Engineer: The target is a CBS domain-containing protein from an Elusimicrobiota bacterium, possibly just one domain of it. The site is a largely helical surface, hydrophobic with charged residues alongside.

Target sequence: MPQTAKVLMREVEAVPPDTTAAEAARRMKKSNIGSLFVGDPGKPAGIFTERDLARRVVAEGLDPEKTKVSAVMTRKLVTVESSEPLNKVFLCLARGNFRHLPISEKGRVVGIVSLSDLAKVLGEMAADEKYLSTFSDEVA

Starting 64-residue minibinder: MSDKELNLSPKEMLAFAKVMESGDPEASEIIWKGIKEGKSHEEIENELPDDSKSSAEIYLKYLQ

Backbone model:
């Protein structure tokens, strides 16, 4: 079975651009997620993450109740098509040093992959490769 | 040849994902560049700042 971004991805959650950083944080807490898209869920204007909250709001001394996510979000989205294999997802995360990667289908955002979810799957695959490699050596 | 020709095993991808999770983005960038250029672990370690040696140890640990 091919392992692709579609199998790994989670559903999109989005908030309006005028959402405050504090309300975005409450939404991420309620949904147990580390990132939110901003604007149209299929064509977001950007992404706002827990990392952005810590670094661009709190560390900058901004009031989270008065700071709009649109003012501190990441606007430049790199996406991967849902049909792409997991190694493409990894390469995009690694190249950009991202912890979250939007997943698209035909120009629309349909999901998101987190680095931690990818690491879990990679751990399972690495264990399987060790097992298969051991059998290969004995059979070949 | 482009960096898109990299073909990493799940173990190699896991090792770097663990470095990325450790929260040292400067180390992540230096290690990733070294991977792309085919550098040895010693060459990569020598390029890291002193306060990033724990990130290098994480990466090397998962490559064993």
């Amino acid at each position: 079975m091919p392992q692709t971004a579609k199998v790994l991805m989670r559903e999109v959650e989005a908030v309006p651009p005028d959402t405050t950083a504090a309300e975005a944080a409450r939404r991420m807490k309620k949904s147990n997620i580390g990132s939110l898209f901003v604007g149209d869920p299929g064509k977001p204007a950007g992404i706002f993450t827990e990392r952005d909250l810590a670094r661009r709001v709190v560390a900058e001394g901004l009031d989270p109740e008065k700071t709009k996510v649109s003012a501190v979000m990441t606007r430049k989205l790199v996406t991967v098509e849902s049909s792409e294999p997991l190694n493409k997802v990894f390469l995009c995360l690694a190249r950009g040093n991202f912890r979250h990667l939007p997943i698209s289908e035909k120009g629309r955002v349909v999901g998101i992959v987190s680095l931690s979810d990818l690491a879990k799957v990679l751990g399972e695959m690495a264990a399987d490769e060790k097992y298969l490699s051991t059998f290969s050596d004995e059979v070949a | 040849m482009s960096d898109k020709e990299l073909n990493l095993s799940p173990k190699e991808m896991l090792a770097f994902a663990k470095v990325m999770e450790s929260g040292d983005p400067e180390a992540s960038e230096i290690i990733w560049k070294g991977i792309k250029e085919g550098k040895s672990h010693e060459e990569i370690e020598n390029e890291l700042p002193d306060d990033s040696k724990s990130s290098a140890e994480i990466y090397l640990k998962y490559l064993q």

How do they meet?

Analyst: Every structure and binding outcome here is predicted, not measured. The binder's first helix lays Pro10, Met13, Leu14, Phe16, Met20 and Glu21 across a target surface including Phe90, Ala94, Leu115 and Leu122. Trp32 joins from the second helix, and Asp3, Leu6 and Leu8 from the opening loop. Each candidate changes the template, meaning the best binder so far.

Engineer: Rate Ser9→Ala/Met20→Gln/Glu21→Lys: helps, hurts, or neutral?

Analyst: Hurts badly, by prediction, with no reliable bound arrangement. Met20 normally rests against target Ala94, Asn97 and Leu115, and Glu21 against Leu115, while Ser9 has no lasting contact. Polar glutamine may suit that patch poorly, but the changes can't be separated.

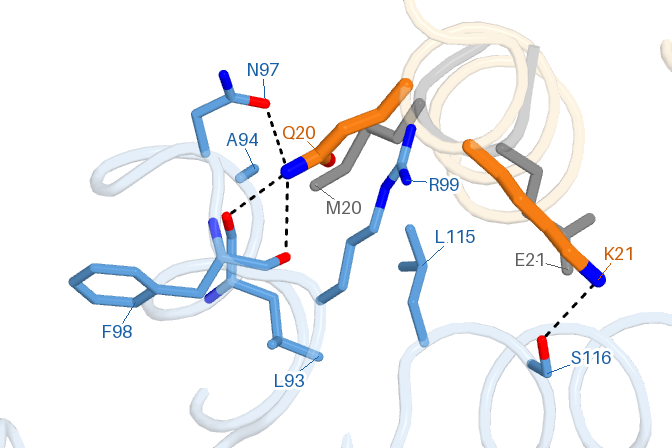
Met20→Gln/Glu21→Lys, with old side chains gray, new ones orange, and target residues including Ala94, Arg99 and Leu115 blue. In every panel, a dashed line is a polar contact in that particular model; a bond that most other predictions lack is treated as absent in the text.

Engineer: Does Ser28→Thr leave binding intact?

Analyst: Yes, and predicted binding improves, so this becomes the template. Serine in the second helix has no stable partner, and threonine only grazes target Asn97, which hardly explains the gain.

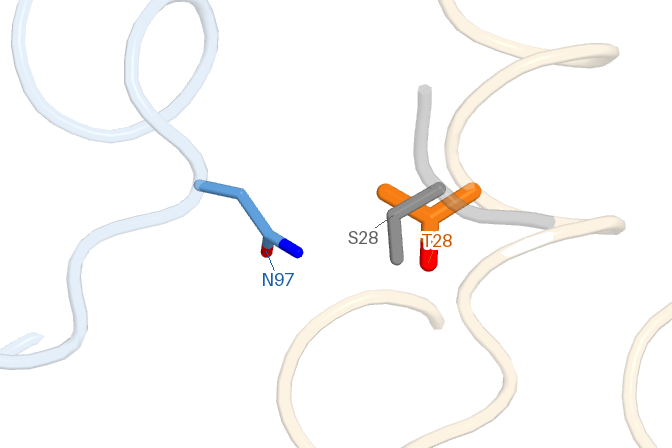
Ser28→Thr beside target Asn97.

Engineer: Does Met13→Leu/Glu21→Ser bind more tightly or more loosely than the template?

Analyst: Far more loosely, the prediction says, and no convincing complex emerges. In the template, Met13 lies against target Asn87, Phe90 and Leu122, while Glu21 meets target Leu115 and has a backbone hydrogen bond with Arg99. Branched leucine may fit worse than flexible methionine, though serine could share the blame.

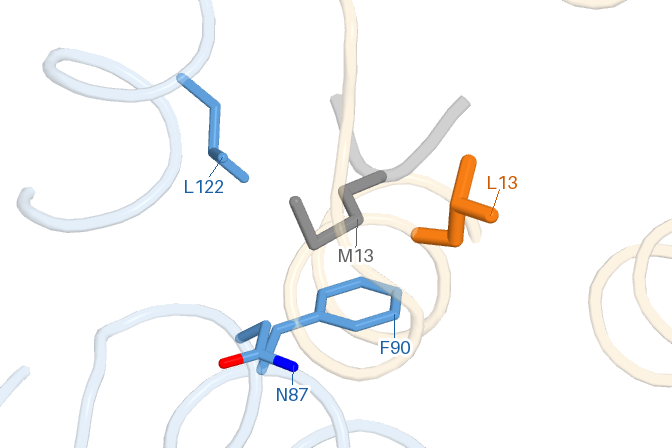
Met13→Leu, overlaid on the earlier design's pose, with target Asn87, Phe90 and Leu122.

Engineer: How do you rate Ser22→Thr/Pro25→Glu?

Analyst: It is predicted to help, and both changes enter the template. Neither original residue holds a contact. Now Thr22 brushes target Arg99, and Glu25, in the second helix, forms salt bridges with target Arg51 and Arg55. That charge pairing is the likelier cause, although it isn't isolated.

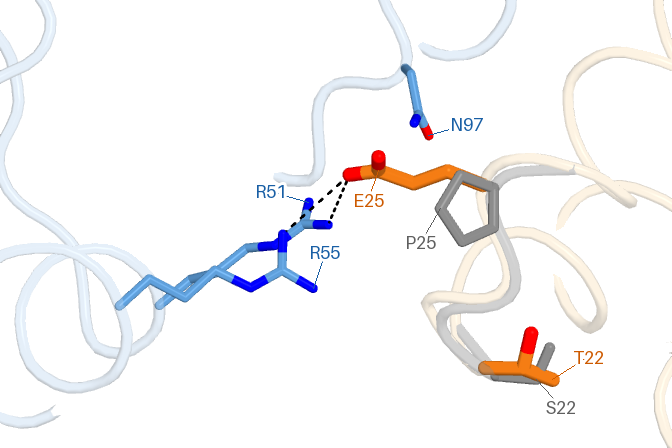
Ser22→Thr/Pro25→Glu with target Arg51, Arg55 and Asn97.

Engineer: Does binding hold up with Asp3→Asn/Leu8→Phe/Glu25→Asp?

Analyst: No, modelled binding suffers. Neutral Asn3 loses the salt bridge to target Arg95. Phe8 adds target Leu91 to its Phe90 contact, but binder Trp32 loses both, perhaps through crowding, and Glu21 loses its backbone hydrogen bond. Asp25 keeps the arginine bridges and adds a hydrogen bond to target Asn97, apparently without compensating.

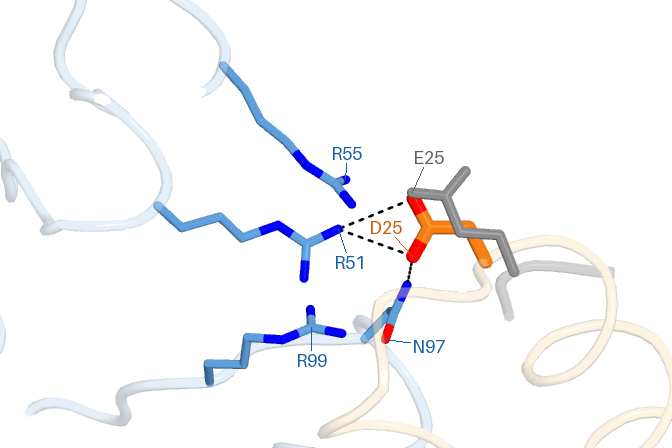
Glu25→Asp among target Arg51, Arg55, Asn97 and Arg99.

Engineer: Is Phe16→Asn tighter or looser?

Analyst: Looser, as computed. The first-helix ring covers target Phe90 and Ala94, whereas asparagine reaches only Phe90, and binder Trp32 slips off that same residue. This hydrophobic patch seems to prefer a large nonpolar partner.

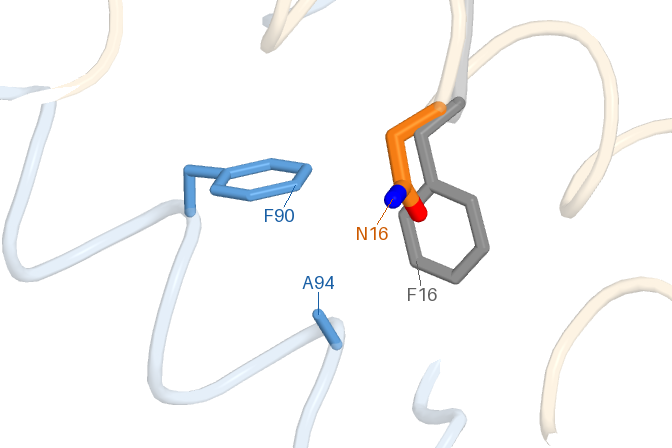
Phe16→Asn with target Phe90 and Ala94.

Engineer: Does Leu6→Lys/Glu21→Asp help, hurt, or neither?

Analyst: It hurts predicted binding. Lysine gives up leucine's hydrophobic contact with target Leu91, and binder Asp3 loses its salt bridge. Shorter Asp21 merely skims target Arg99, Leu115 and Ser116, without the earlier packing or backbone hydrogen bond. Either change could be responsible.

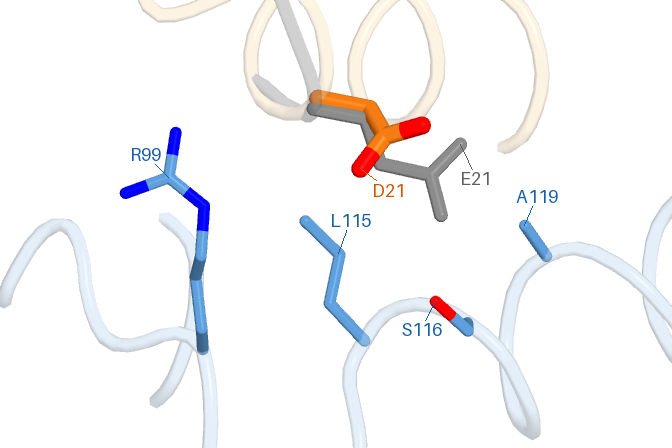
Glu21→Asp near target Arg99, Leu115 and Ser116.

Engineer: Does Asp3→Gln/Leu6→Phe/Met13→Trp preserve binding?

Analyst: No, it is expected to impair it severely. Gln3 loses the bridge to target Arg95, Phe6 stays on target Leu91, and Trp13 trades target Asn87 for Leu91. New contacts appear elsewhere, but binder Leu8 leaves target Phe90, and Met20 loses target Asn97 and its backbone hydrogen bond with Arg99.

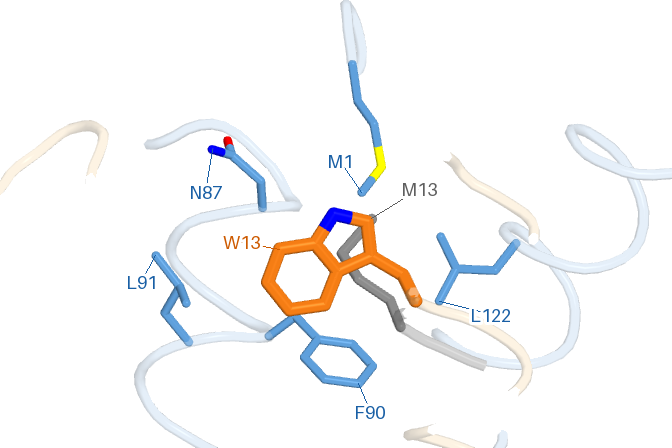
Met13→Trp with target Asn87, Phe90, Leu91 and Leu122.

Engineer: And Met13→Trp alone: tighter or looser than the template?

Analyst: Much looser in the prediction, so this change is damaging by itself. Tryptophan still meets target Phe90 and Leu122, but binder Leu8 and Trp32 come off Phe90 as Ala17 and Met20 move onto it. Met20 again loses its hydrogen bond. The bulky ring probably shifts how the binder sits.

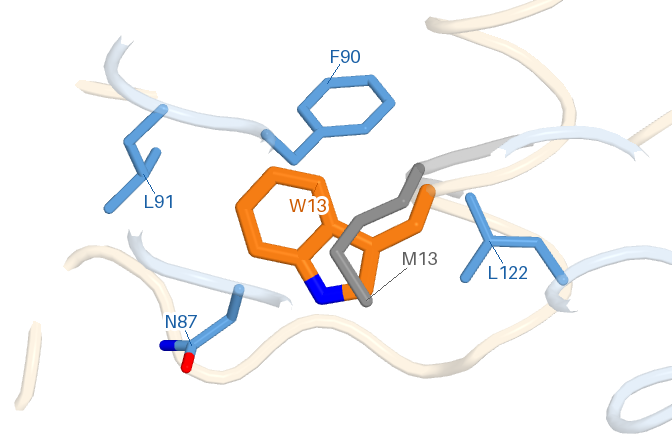
Met13→Trp alone, among target Asn87, Phe90, Leu91 and Leu122.

Engineer: Rate Lys11→Val.

Analyst: Neutral for predicted binding, so the template keeps lysine. Valine turns a glancing first-helix contact with target Ala126 into closer packing, which seems to count for little.

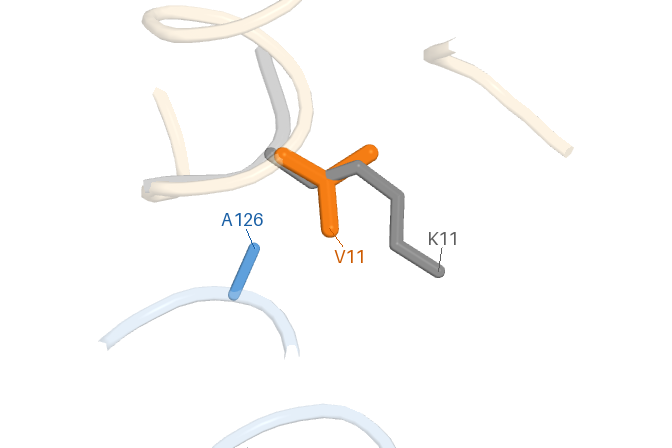
Lys11→Val beside target Ala126.

Engineer: Is binding intact after Pro10→Ile/Phe16→Asp/Glu21→Ser?

Analyst: No, computed binding drops sharply, and the binder can't be placed with confidence. Pro10 ordinarily nestles against target Met125, Ala126 and Glu129. Asp16 would bring a charge to target Phe90 and Ala94, and Ser21 might fall short of target Leu115. Any of these changes could contribute.

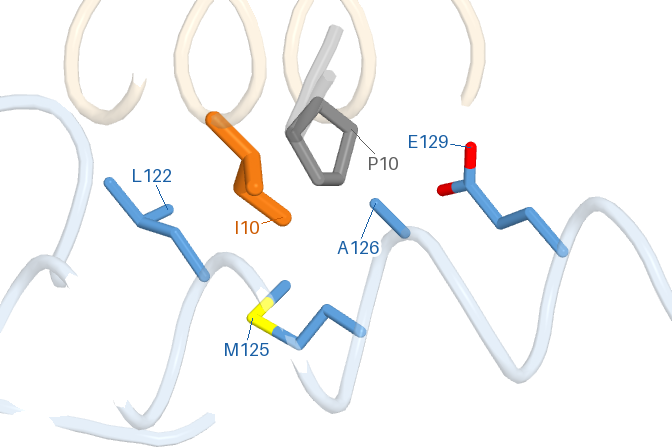
Pro10→Ile, overlaid on the earlier design's pose, with target Met125, Ala126 and Glu129.

Engineer: Does Met1→Asn/Lys4→Glu/Ala17→Val bind more tightly or more loosely?

Analyst: More tightly, as modelled, and all three join the template. Ala17, in the first helix, scarcely reaches target Phe90, Leu115 and Ala119, whereas valine sits against them, plausibly filling a hydrophobic gap. Position 1 stays unengaged, and Glu4 gains faint contacts with target Lys88, Leu91 and Arg95. The gain comes despite binder Leu14 leaving target Gly123 and Glu21 losing its hydrogen bond.

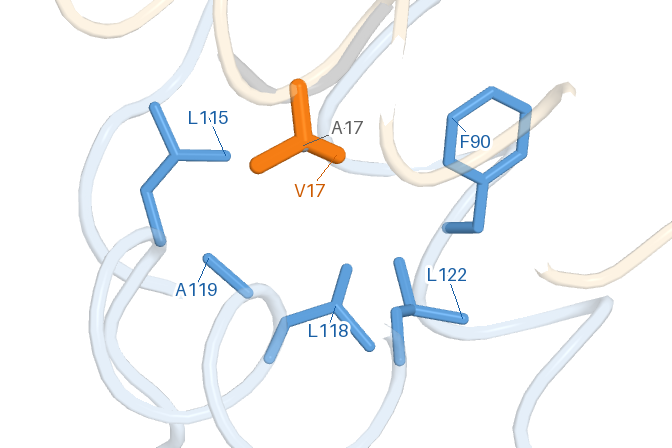
Ala17→Val with target Phe90, Leu115 and Ala119.

Engineer: Glu4→Arg/Pro10→Tyr/Met13→Phe: helps, hurts, or neutral?

Analyst: Hurts greatly, by prediction, leaving no trustworthy complex. Aromatic rings may be too large where Pro10 meets target Met125 and where Met13 now meets target Leu86, Phe90 and Leu122. Arg4 could also be repelled by target Lys88 and Arg95.

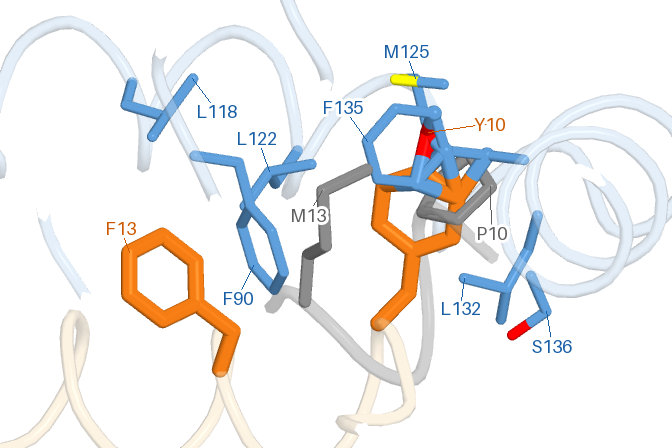
Pro10→Tyr/Met13→Phe with target residues including Phe90, Leu122 and Met125.

Engineer: Does Glu4→Gln leave binding intact?

Analyst: Yes, predicted binding is essentially untouched, and the template stays. The loop residue's faint contacts vanish, while binder Glu21 regains its hydrogen bond. The charge at position 4 looks dispensable, which points toward Val17 for the earlier gain without proving it.

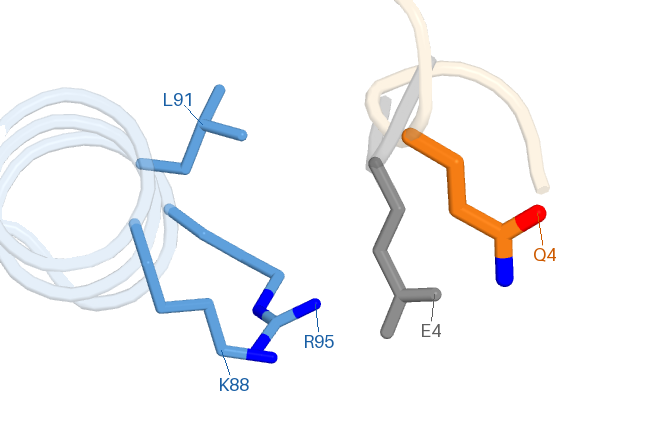
Glu4→Gln near target Lys88, Leu91 and Arg95.

Engineer: Is Asp3→Trp/Pro10→Lys tighter or looser?

Analyst: Far looser, as computed. Trp3 exchanges the salt bridge with target Arg95 for a light touch on Leu91. Lys10 pairs with target Glu129 and lies along Leu122 and Met125, but loses Ala126. The new charge pair apparently can't make up for removing the aspartate, the proline, or both.

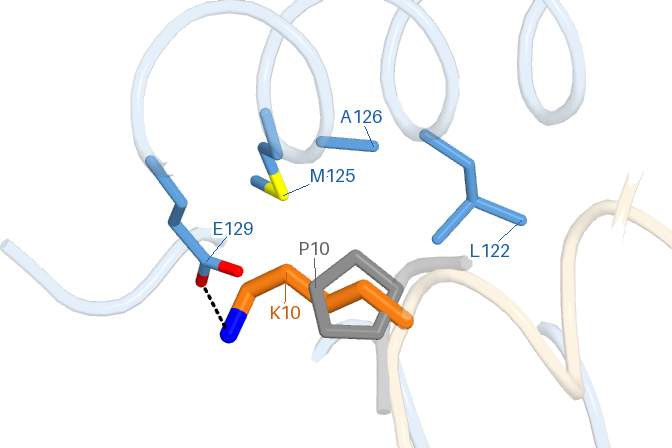
Pro10→Lys with target Leu122, Met125, Ala126 and Glu129.

Engineer: How do you rate Asn1→Ala/Pro10→Glu/Trp32→His?

Analyst: It hurts heavily in the prediction. Glu10 keeps only target Met125 from proline's packing and puts a negative charge near target Glu129. Smaller His32 abandons target Phe90, Leu91 and Ala94 for Arg95, which loses its bridge to binder Asp3. Position 1 remains free. Repulsion and lost hydrophobic cover are both plausible causes.

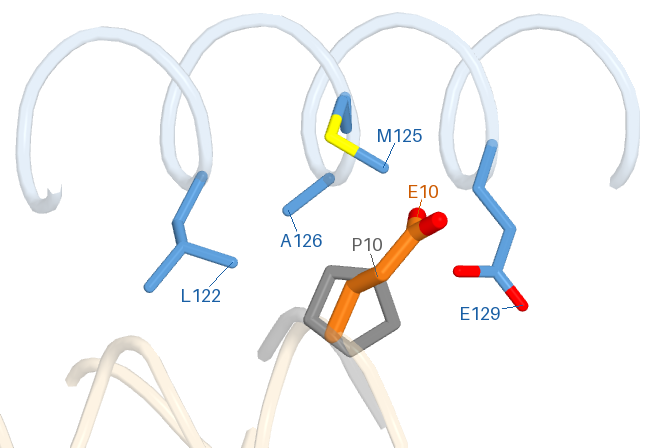
Pro10→Glu beside target Met125, Ala126 and Glu129.

Engineer: Which candidate is best overall?

Analyst: The one carrying Met1→Asn/Lys4→Glu/Ala17→Val/Ser22→Thr/Pro25→Glu/Ser28→Thr. It is predicted to bind far better than the start, with a confidently modelled interface.

Its sequence: NSDEELNLSPKEMLAFVKVMETGDEEATEIIWKGIKEGKSHEEIENELPDDSKSSAEIYLKYLQ

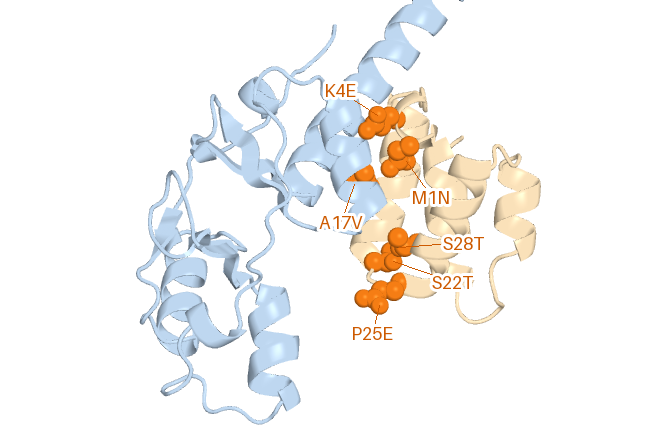
The whole final complex, with the target pale blue, the binder pale orange, and side chains that differ from the start as orange spheres.

Engineer: What does this target want from a binder?

Analyst: The predictions favor a closely fitted hydrophobic face around target Phe90: flexible Met13, aromatic Phe16 and compact Val17, flanked by Leu8 and Trp32. Binder Pro10, Leu14, Met20 and Glu21 extend the packing across target Met125, Leu122 and Leu115. They also favor acids facing the target's arginines, Asp3 for Arg95 and Glu25 for Arg51 and Arg55, and threonine over serine at binder position 28. Positions 4 and 11 show some tolerance.

The clearest things to avoid are tryptophan at binder position 13 and small, polar asparagine at 16. Replacing Asp3, Pro10, Met20, Glu21 or Trp32 also accompanies weaker predicted binding, though always alongside other changes, so those preferences are less certain.